Mutating an antibody Fv against a SprT-like domain-containing protein from Eubacteriales

Target sequence (residues unprefixed): MMKDKVVEILGTLYTIHFDVPDGKMPEGADGCMDQSIHQIRIAEFESDRNTIQDMDSYRKKVLRHEIIHAFLYESGMWNNSGSTNCWGMDETITDWITIQSPKLFRTFKEADCL

Starting Fv (heavy chain H:, light chain L:, each numbered sequentially): VH: QVQLKQSDAELVKPGASVKISCKASGYTSFGNRMHWVKQKPEQGLDWIGYIHLEILETKYNEKFKDKVTLTADKSSSTASMHLNSLTSEDSAVYFCKRVQNDEYYWGQGTTLTVSS VL: DILMTQSHKFMSTSVGDRVSITCKASQDIDKNVAWYQQKPGRSPKVLIYSATNRETGVPDRFTGSGSGTDFTLTISNVQSEDLTDYFCQQTYTPPYTFGVGTKLELK

Modelled complex:
């Protein structure tokens, strides 16, 4: 059982709940971010003989995804005021950042540019 | 827009096995499940189970656990349902279903006819 | 297993009427209900998810209500294309069971 965490996302405090049971998650969701109450929920996962071996890495990936949603929301990207679609709600960019951000951060550290 | 395309109708003999596939096209976010649903003519819908497309977790309705095996192949974006030891009770339309960001996608259905 | 009971297999109505289709869960499932429409030979189409949320593209005449054990799909101003089958499904815990369905027919 992971304990709740509190993180600050662009000046707003978010509570992260782990091991959330199926009936308290949106259908089909491993994670969700609720901007109205500043809450991130990560589903509980059960391992069996068919599941991937590194479940901890997968849980972290899910959490990164929801944190990225919160960053995009808090920065105004869910409410594009221009003529374009709200790219900040698009899963394409969110997934790219989710997958690549650990590598990107590592490179910044190696190059000493943080 | 996600689209789910299922394999063609099957006519098979009792005792055989069959594989019904469901291929997703369009952009799919990670962390999703493919559900399978059975519908016999003029009857309700039976939830069969799901497979998680990233971690390969499976859940089965106990009613189907000895009949059905669910698999998935991420590289082809295809989930498959394997039915064994077919009887006339397995004749039905089988659907795949996916929910992504509160959007519901259903395959077109695959009709399985088990006939001697 | 959670039993989803739709007490009426058939309901008669007229175009322009208001009709309510009910679904009862055998235990408290909060708002974990979806409502589906299915036309003959077609895949189910979701109308309502999480008991009250209308799916994108679903007309305003479809509304969902309820929580706990008692759920209702209401169709106001029934149209001829609405005279088909409706199913509820609990989405609370596996197995994700369906109601037996309610067929809406012309009076």

All structures and binding outcomes were computational estimates, and none was measured.

1. The first candidate was H:E57Q + L:D30E. H:E57, in CDR-H2, grazed E46 and T51, while L:D30, in CDR-L1, had no steady contact. With both mutations, the complex was predicted to be more stable, and this became the working design. L:E30 formed a salt bridge with K24, and H:T58 gained hydrogen bonds to D48. Longer reach toward the lysine, or less negative charge beside an acidic loop, may have helped.

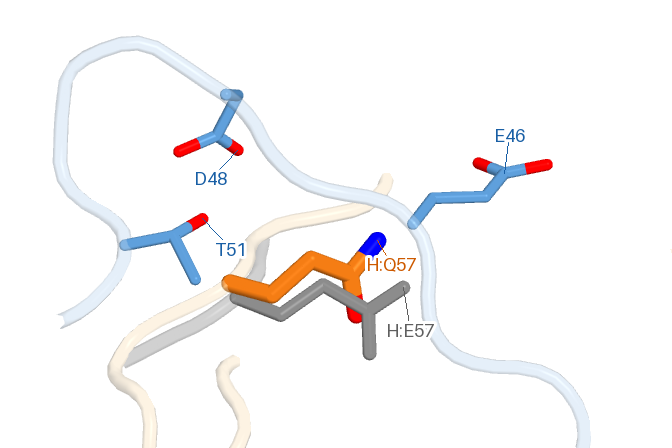
H:E57Q beside E46, D48 and T51, with the old side chain gray, the new one orange and target residues blue. In every panel, a dashed line is a polar contact in that particular model; the text goes by what most predictions agree on, which may be fewer bonds.

2. H:F30N replaced a CDR-H1 ring that lay against Y58, K61, V62, H65 and T98. The modelled hold tightened, and the mutation joined the working design. H:N30 hydrogen-bonded to the backbone of D30 and G31, and H:N32 gained bonds to D30 and Y58. This polar network apparently outweighed the lost packing.

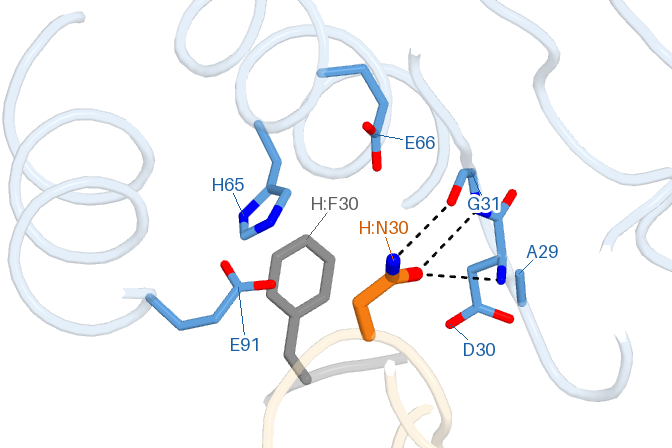
H:F30N near D30, G31 and H65, with the old binder laid onto the new pose.

3. L:N32Q lengthened a CDR-L1 amide that touched G23 and hydrogen-bonded to its backbone. With it in place, predicted binding was about the same, and the working design stood. Glutamine kept both contacts, suggesting that either amide served.

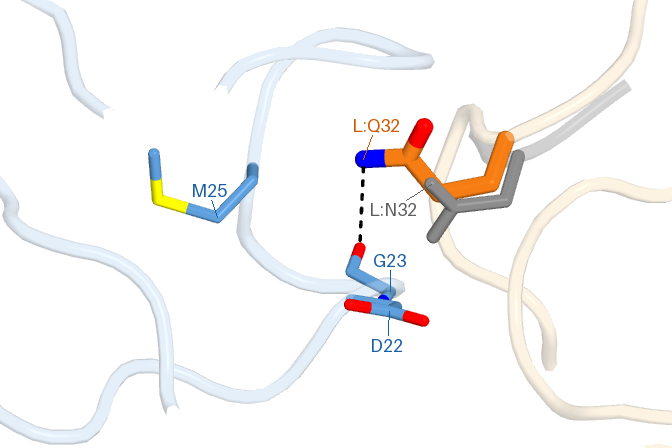
L:N32Q beside D22, G23 and M25.

4. H:Q57Y put an aromatic ring where glutamine rested on T51. The model indicated a probably neutral change, which was not kept. Tyrosine lay along E46, S47 and D48 and hydrogen-bonded to E46, but H:I55 lost F45, perhaps offsetting the gain.

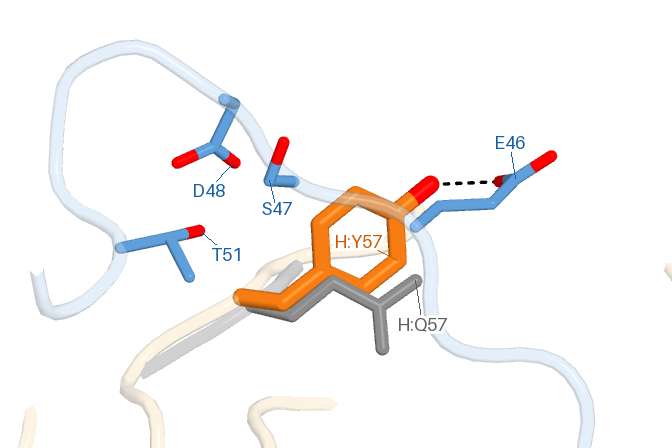
H:Q57Y with E46, S47, D48 and T51.

5. H:S29A + L:Y96N altered two hydroxyl-bearing residues: H:S29 touched E91 and hydrogen-bonded to D95, and L:Y96, in CDR-L3, bonded to D22. Computed binding was on par with the working design, which was retained. Both hydrogen bonds disappeared, so neither seemed essential.

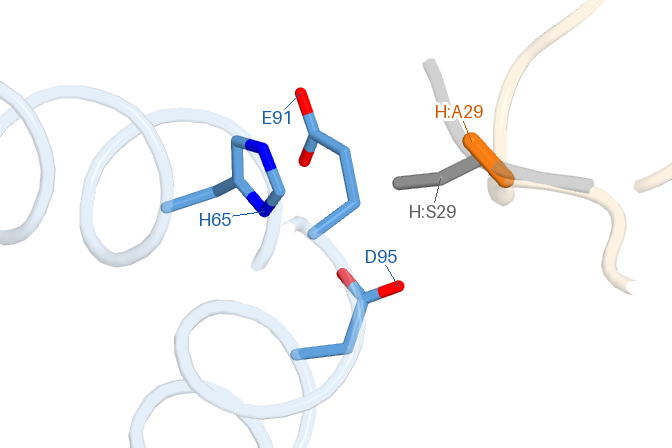
H:S29A near H65, E91 and D95.

6. H:G31K + H:I55E introduced two charges. H:G31 only brushed G28, whereas H:I55 nestled among F45, I52, M55 and Y58 and shared a backbone hydrogen bond with I52. The Fv was predicted to bind far less readily, and the pair was discarded. No reliable pose emerged. Burying a carboxylate in a hydrophobic patch was a likely cost, although the lysine may have contributed.

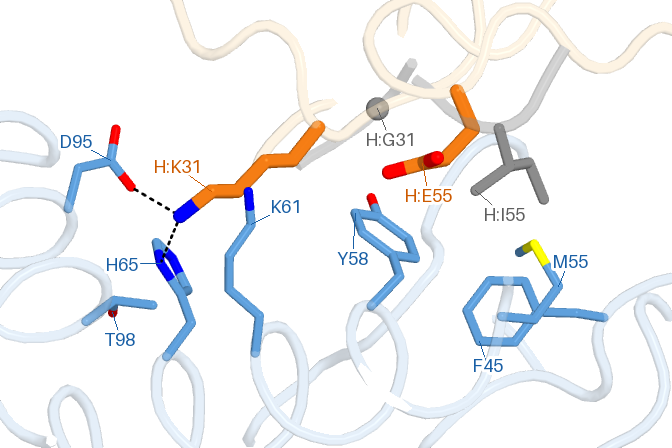
H:G31K + H:I55E with F45, M55, Y58 and K61.

7. H:S29P + H:L56G replaced the serine bonded to D95 and a CDR-H2 leucine that skimmed D48, N50 and T51. The complex was predicted to be less stable, and neither mutation was kept. Proline still touched E91 but lost the D95 bond. Since the alanine candidate had tolerated that loss, altered loop flexibility from proline or glycine seemed likelier to be responsible.

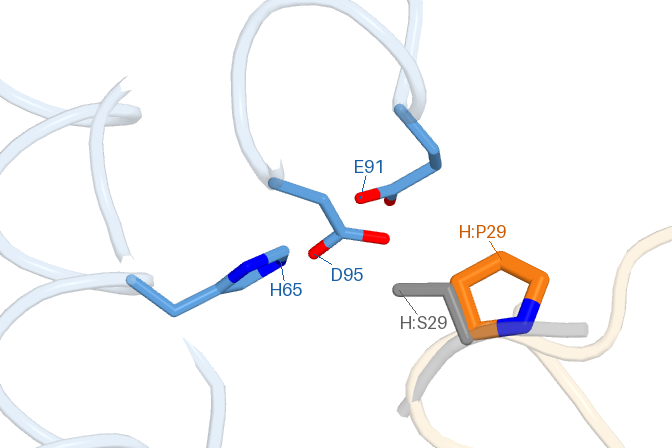
H:S29P near H65, E91 and D95.

8. H:N30S + H:Y104S shortened the asparagine bonded to the D30 and G31 backbone, and the CDR-H3 tyrosine that lay against E27 and hydrogen-bonded to it. The modelled hold loosened, and the pair was dropped. Neither serine made steady contact, probably for lack of reach.

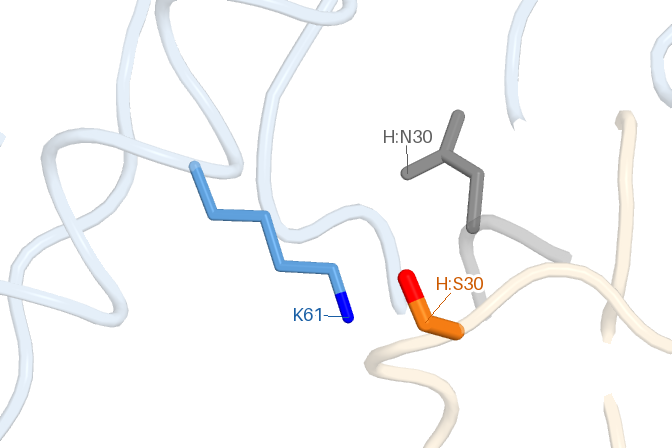
H:N30S near K61, with the old binder laid onto the new pose.

9. H:N30F + H:N32Q restored the original phenylalanine and lengthened H:N32; both asparagines had bonded to D30, with further bonds to G31 and Y58 respectively. Predicted binding was worse, so the working design stood. The ring regained its old packing, while H:Q32 merely grazed G28. As in candidate 2, the polar network appeared preferable.

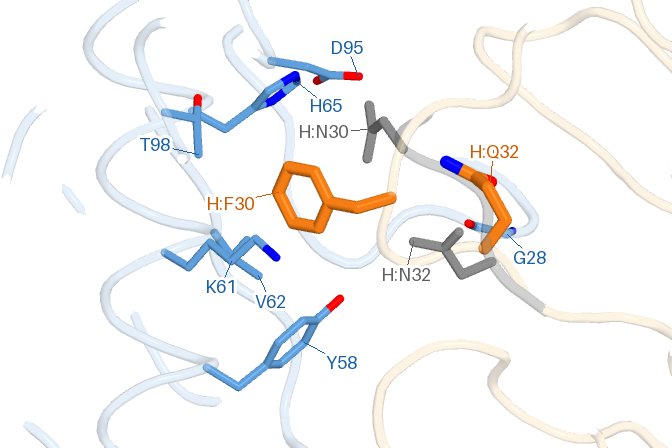
H:N30F + H:N32Q with G28, Y58, V62 and H65, the old binder laid onto the new pose.

10. H:Q57N shortened the amide resting on T51. This was probably neutral in the model and was not adopted. Asparagine kept T51 and added a hydrogen bond to the E46 backbone. The position seemed to accept uncharged polar side chains of varied size.

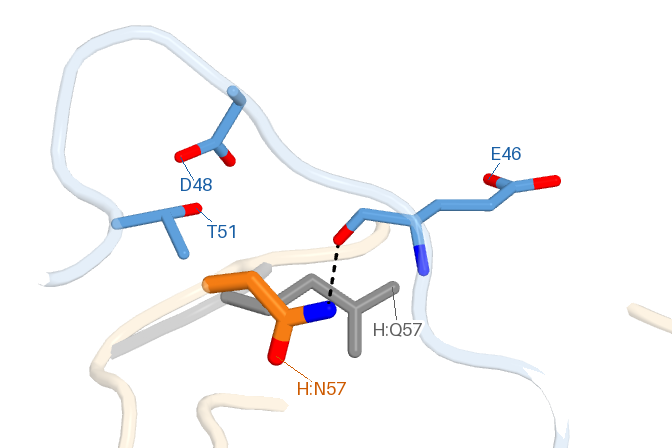
H:Q57N beside E46, D48 and T51.

11. H:L56H + H:V99N changed the leucine skimming D48, N50 and T51, and a CDR-H3 valine set against E27. Computed binding was far weaker than that of the working design, and both were rejected. Histidine made only slight contact, and H:N99 gained a hydrogen bond to E27, but H:N30 lost both backbone bonds. Either mutation may have disturbed the fit of CDR-H1.

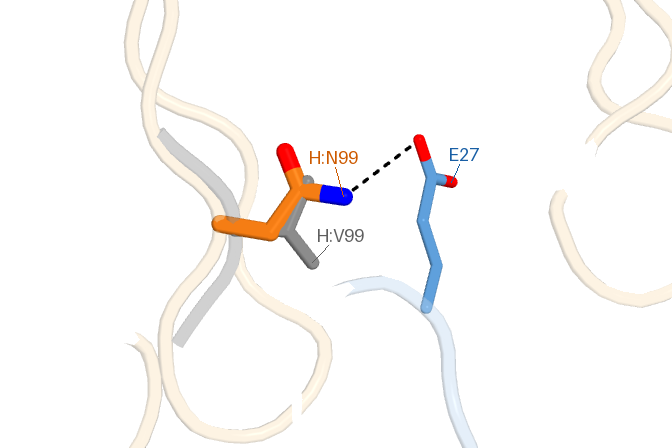
H:V99N beside E27.

12. H:S29R + H:E54Y enlarged the serine at E91 and D95 and a CDR-H2 glutamate lying against Y58. The Fv was expected to bind less readily, and the pair was set aside. Tyrosine kept Y58, but arginine scarcely touched D95, and H:Y27 lost its contacts with E91, T92 and D95. Added bulk may have displaced H:Y27 from that helical surface.

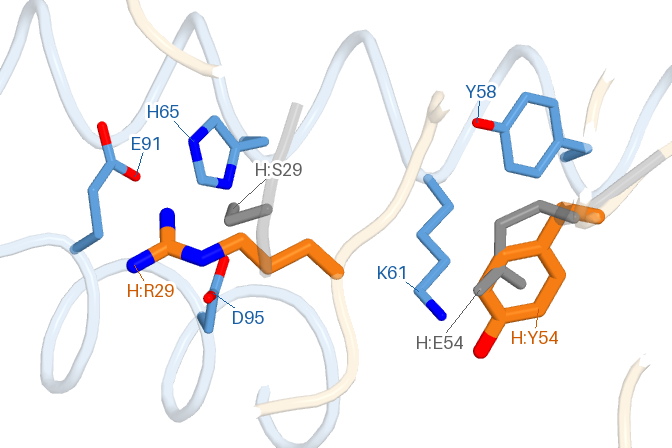
H:S29R + H:E54Y with Y58, E91 and D95.

13. L:N32H placed an imidazole where asparagine bonded to the G23 backbone. The predicted complex was less stable, and the mutation was not kept. Histidine preserved the G23 contacts, and changes elsewhere resembled those with the neutral L:N32Q, so the contacts did not explain the decline.

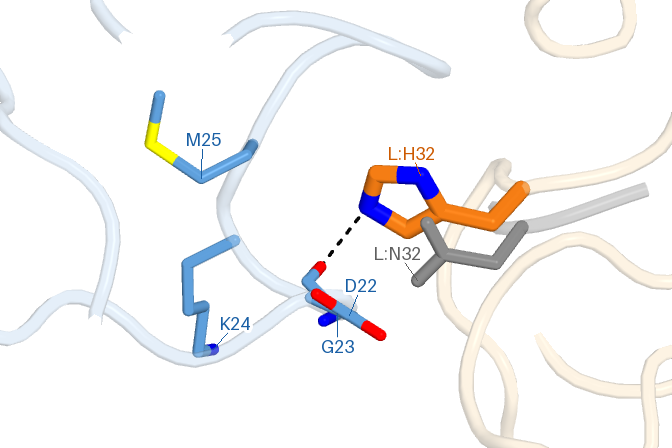
L:N32H beside D22, G23, K24 and M25.

14. L:P94V replaced a CDR-L3 proline that just reached D22. The modelled hold was essentially unchanged, as was the working design. Valine made equally slight contact, consistent with a peripheral position.

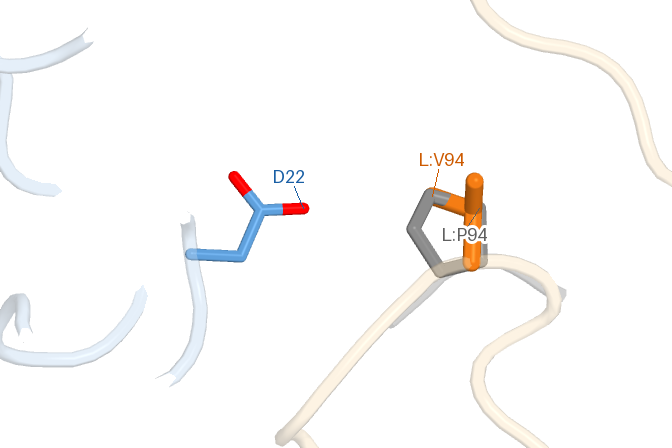
L:P94V near D22.

15. H:R33K exchanged the CDR-H1 arginine that formed a salt bridge with D22. With lysine in place, predicted binding was about the same, and arginine was retained. The salt bridge persisted, suggesting that either cation sufficed.

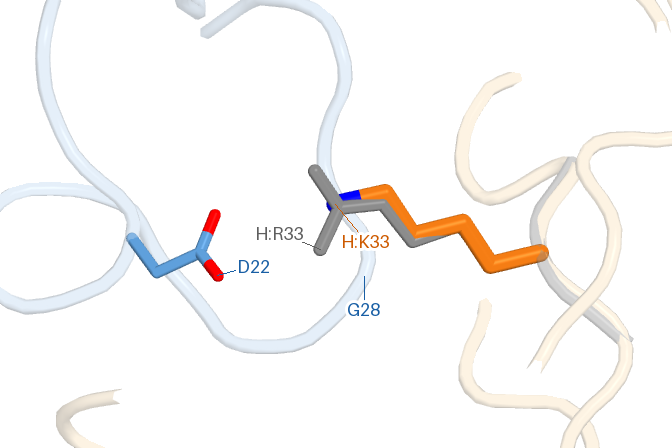
H:R33K with D22 and G28.

16. H:H52L replaced a CDR-H2 histidine that touched D30 and Y58 and hydrogen-bonded to D30. The model indicated a probably far worse binder, which was rejected. Leucine settled against F45 and Y58 but could not hydrogen-bond to D30; H:N30 and H:N32 lost their D30 bonds too. Histidine thus appeared to organize a network that new salt bridges elsewhere could not replace.

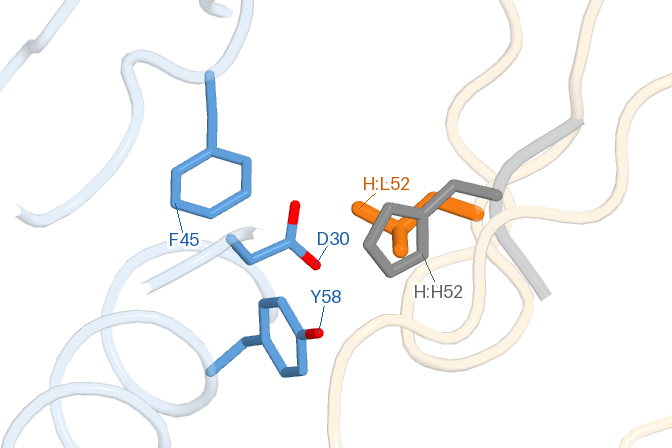
H:H52L with D30, F45 and Y58.

17. H:R33I + L:Y96L made two partners of D22 nonpolar, one salt-bridged to it and the other hydrogen-bonded. Computed binding was weaker than that of the working design, and the pair was dropped. Isoleucine touched G28, leucine had no steady contact, and H:N30 lost its backbone bonds. Because candidate 5 had tolerated losing L:Y96, removal of the cation was the likelier cause.

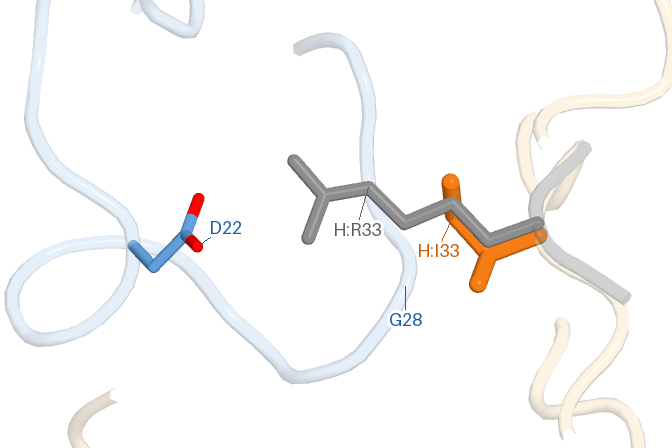
H:R33I with D22 and G28.

18. H:N30Y + H:I55V changed the asparagine bonded to the D30 and G31 backbone and the isoleucine in the hydrophobic patch. The Fv was predicted to bind less readily, and neither mutation was kept. Tyrosine lay against Y58, K61, V62 and H65, much as phenylalanine had, while valine no longer reached F45. Either the lost bonds or the reduced packing could have mattered.

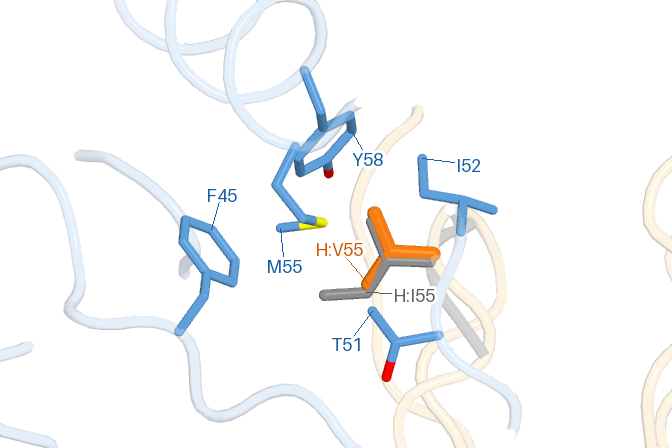
H:I55V among F45, I52, M55 and Y58.

The best design was candidate 2, carrying H:F30N + H:E57Q + L:D30E. It was predicted to bind far better than the starting Fv, with moderate confidence in its modelled interface.

Final sequence: VH: QVQLKQSDAELVKPGASVKISCKASGYTSNGNRMHWVKQKPEQGLDWIGYIHLEILQTKYNEKFKDKVTLTADKSSSTASMHLNSLTSEDSAVYFCKRVQNDEYYWGQGTTLTVSS VL: DILMTQSHKFMSTSVGDRVSITCKASQDIEKNVAWYQQKPGRSPKVLIYSATNRETGVPDRFTGSGSGTDFTLTISNVQSEDLTDYFCQQTYTPPYTFGVGTKLELK

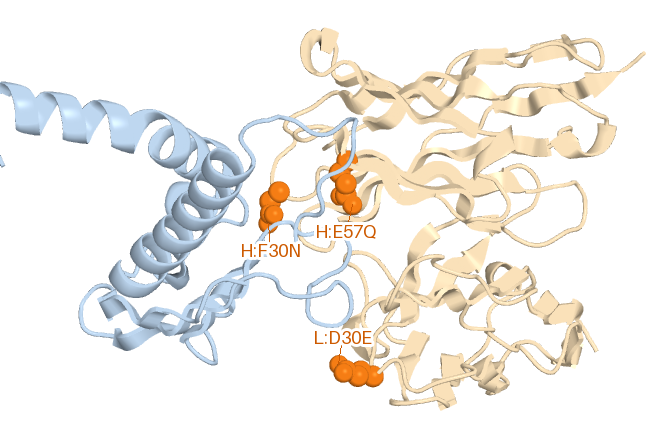
The final complex, with the target pale blue, the binder pale orange and side chains differing from the start as orange spheres.

The predictions favored, most clearly, a polar network around D30 and G31, supplied by histidine at H:52 and asparagines at H:30 and H:32. Beside it, H:I55 filled the patch formed by F45, I52, M55 and Y58, and H:Y27 covered E91, T92 and D95. The loop from D22 to E27 appeared to suit a cation at H:33, glutamate at L:30, an amide at L:32, and H:K97, H:V99 and H:Y104 around E27. H:57 accepted several uncharged polar residues, and L:94 tolerated valine.

The predictions disfavored leucine at H:52, an aromatic ring at H:30 and histidine at L:32. On the less certain evidence of paired mutations, they also argued against charge or reduced bulk at H:55, proline or arginine at H:29, a nonpolar H:33, and replacing H:L56, H:V99 or H:Y104.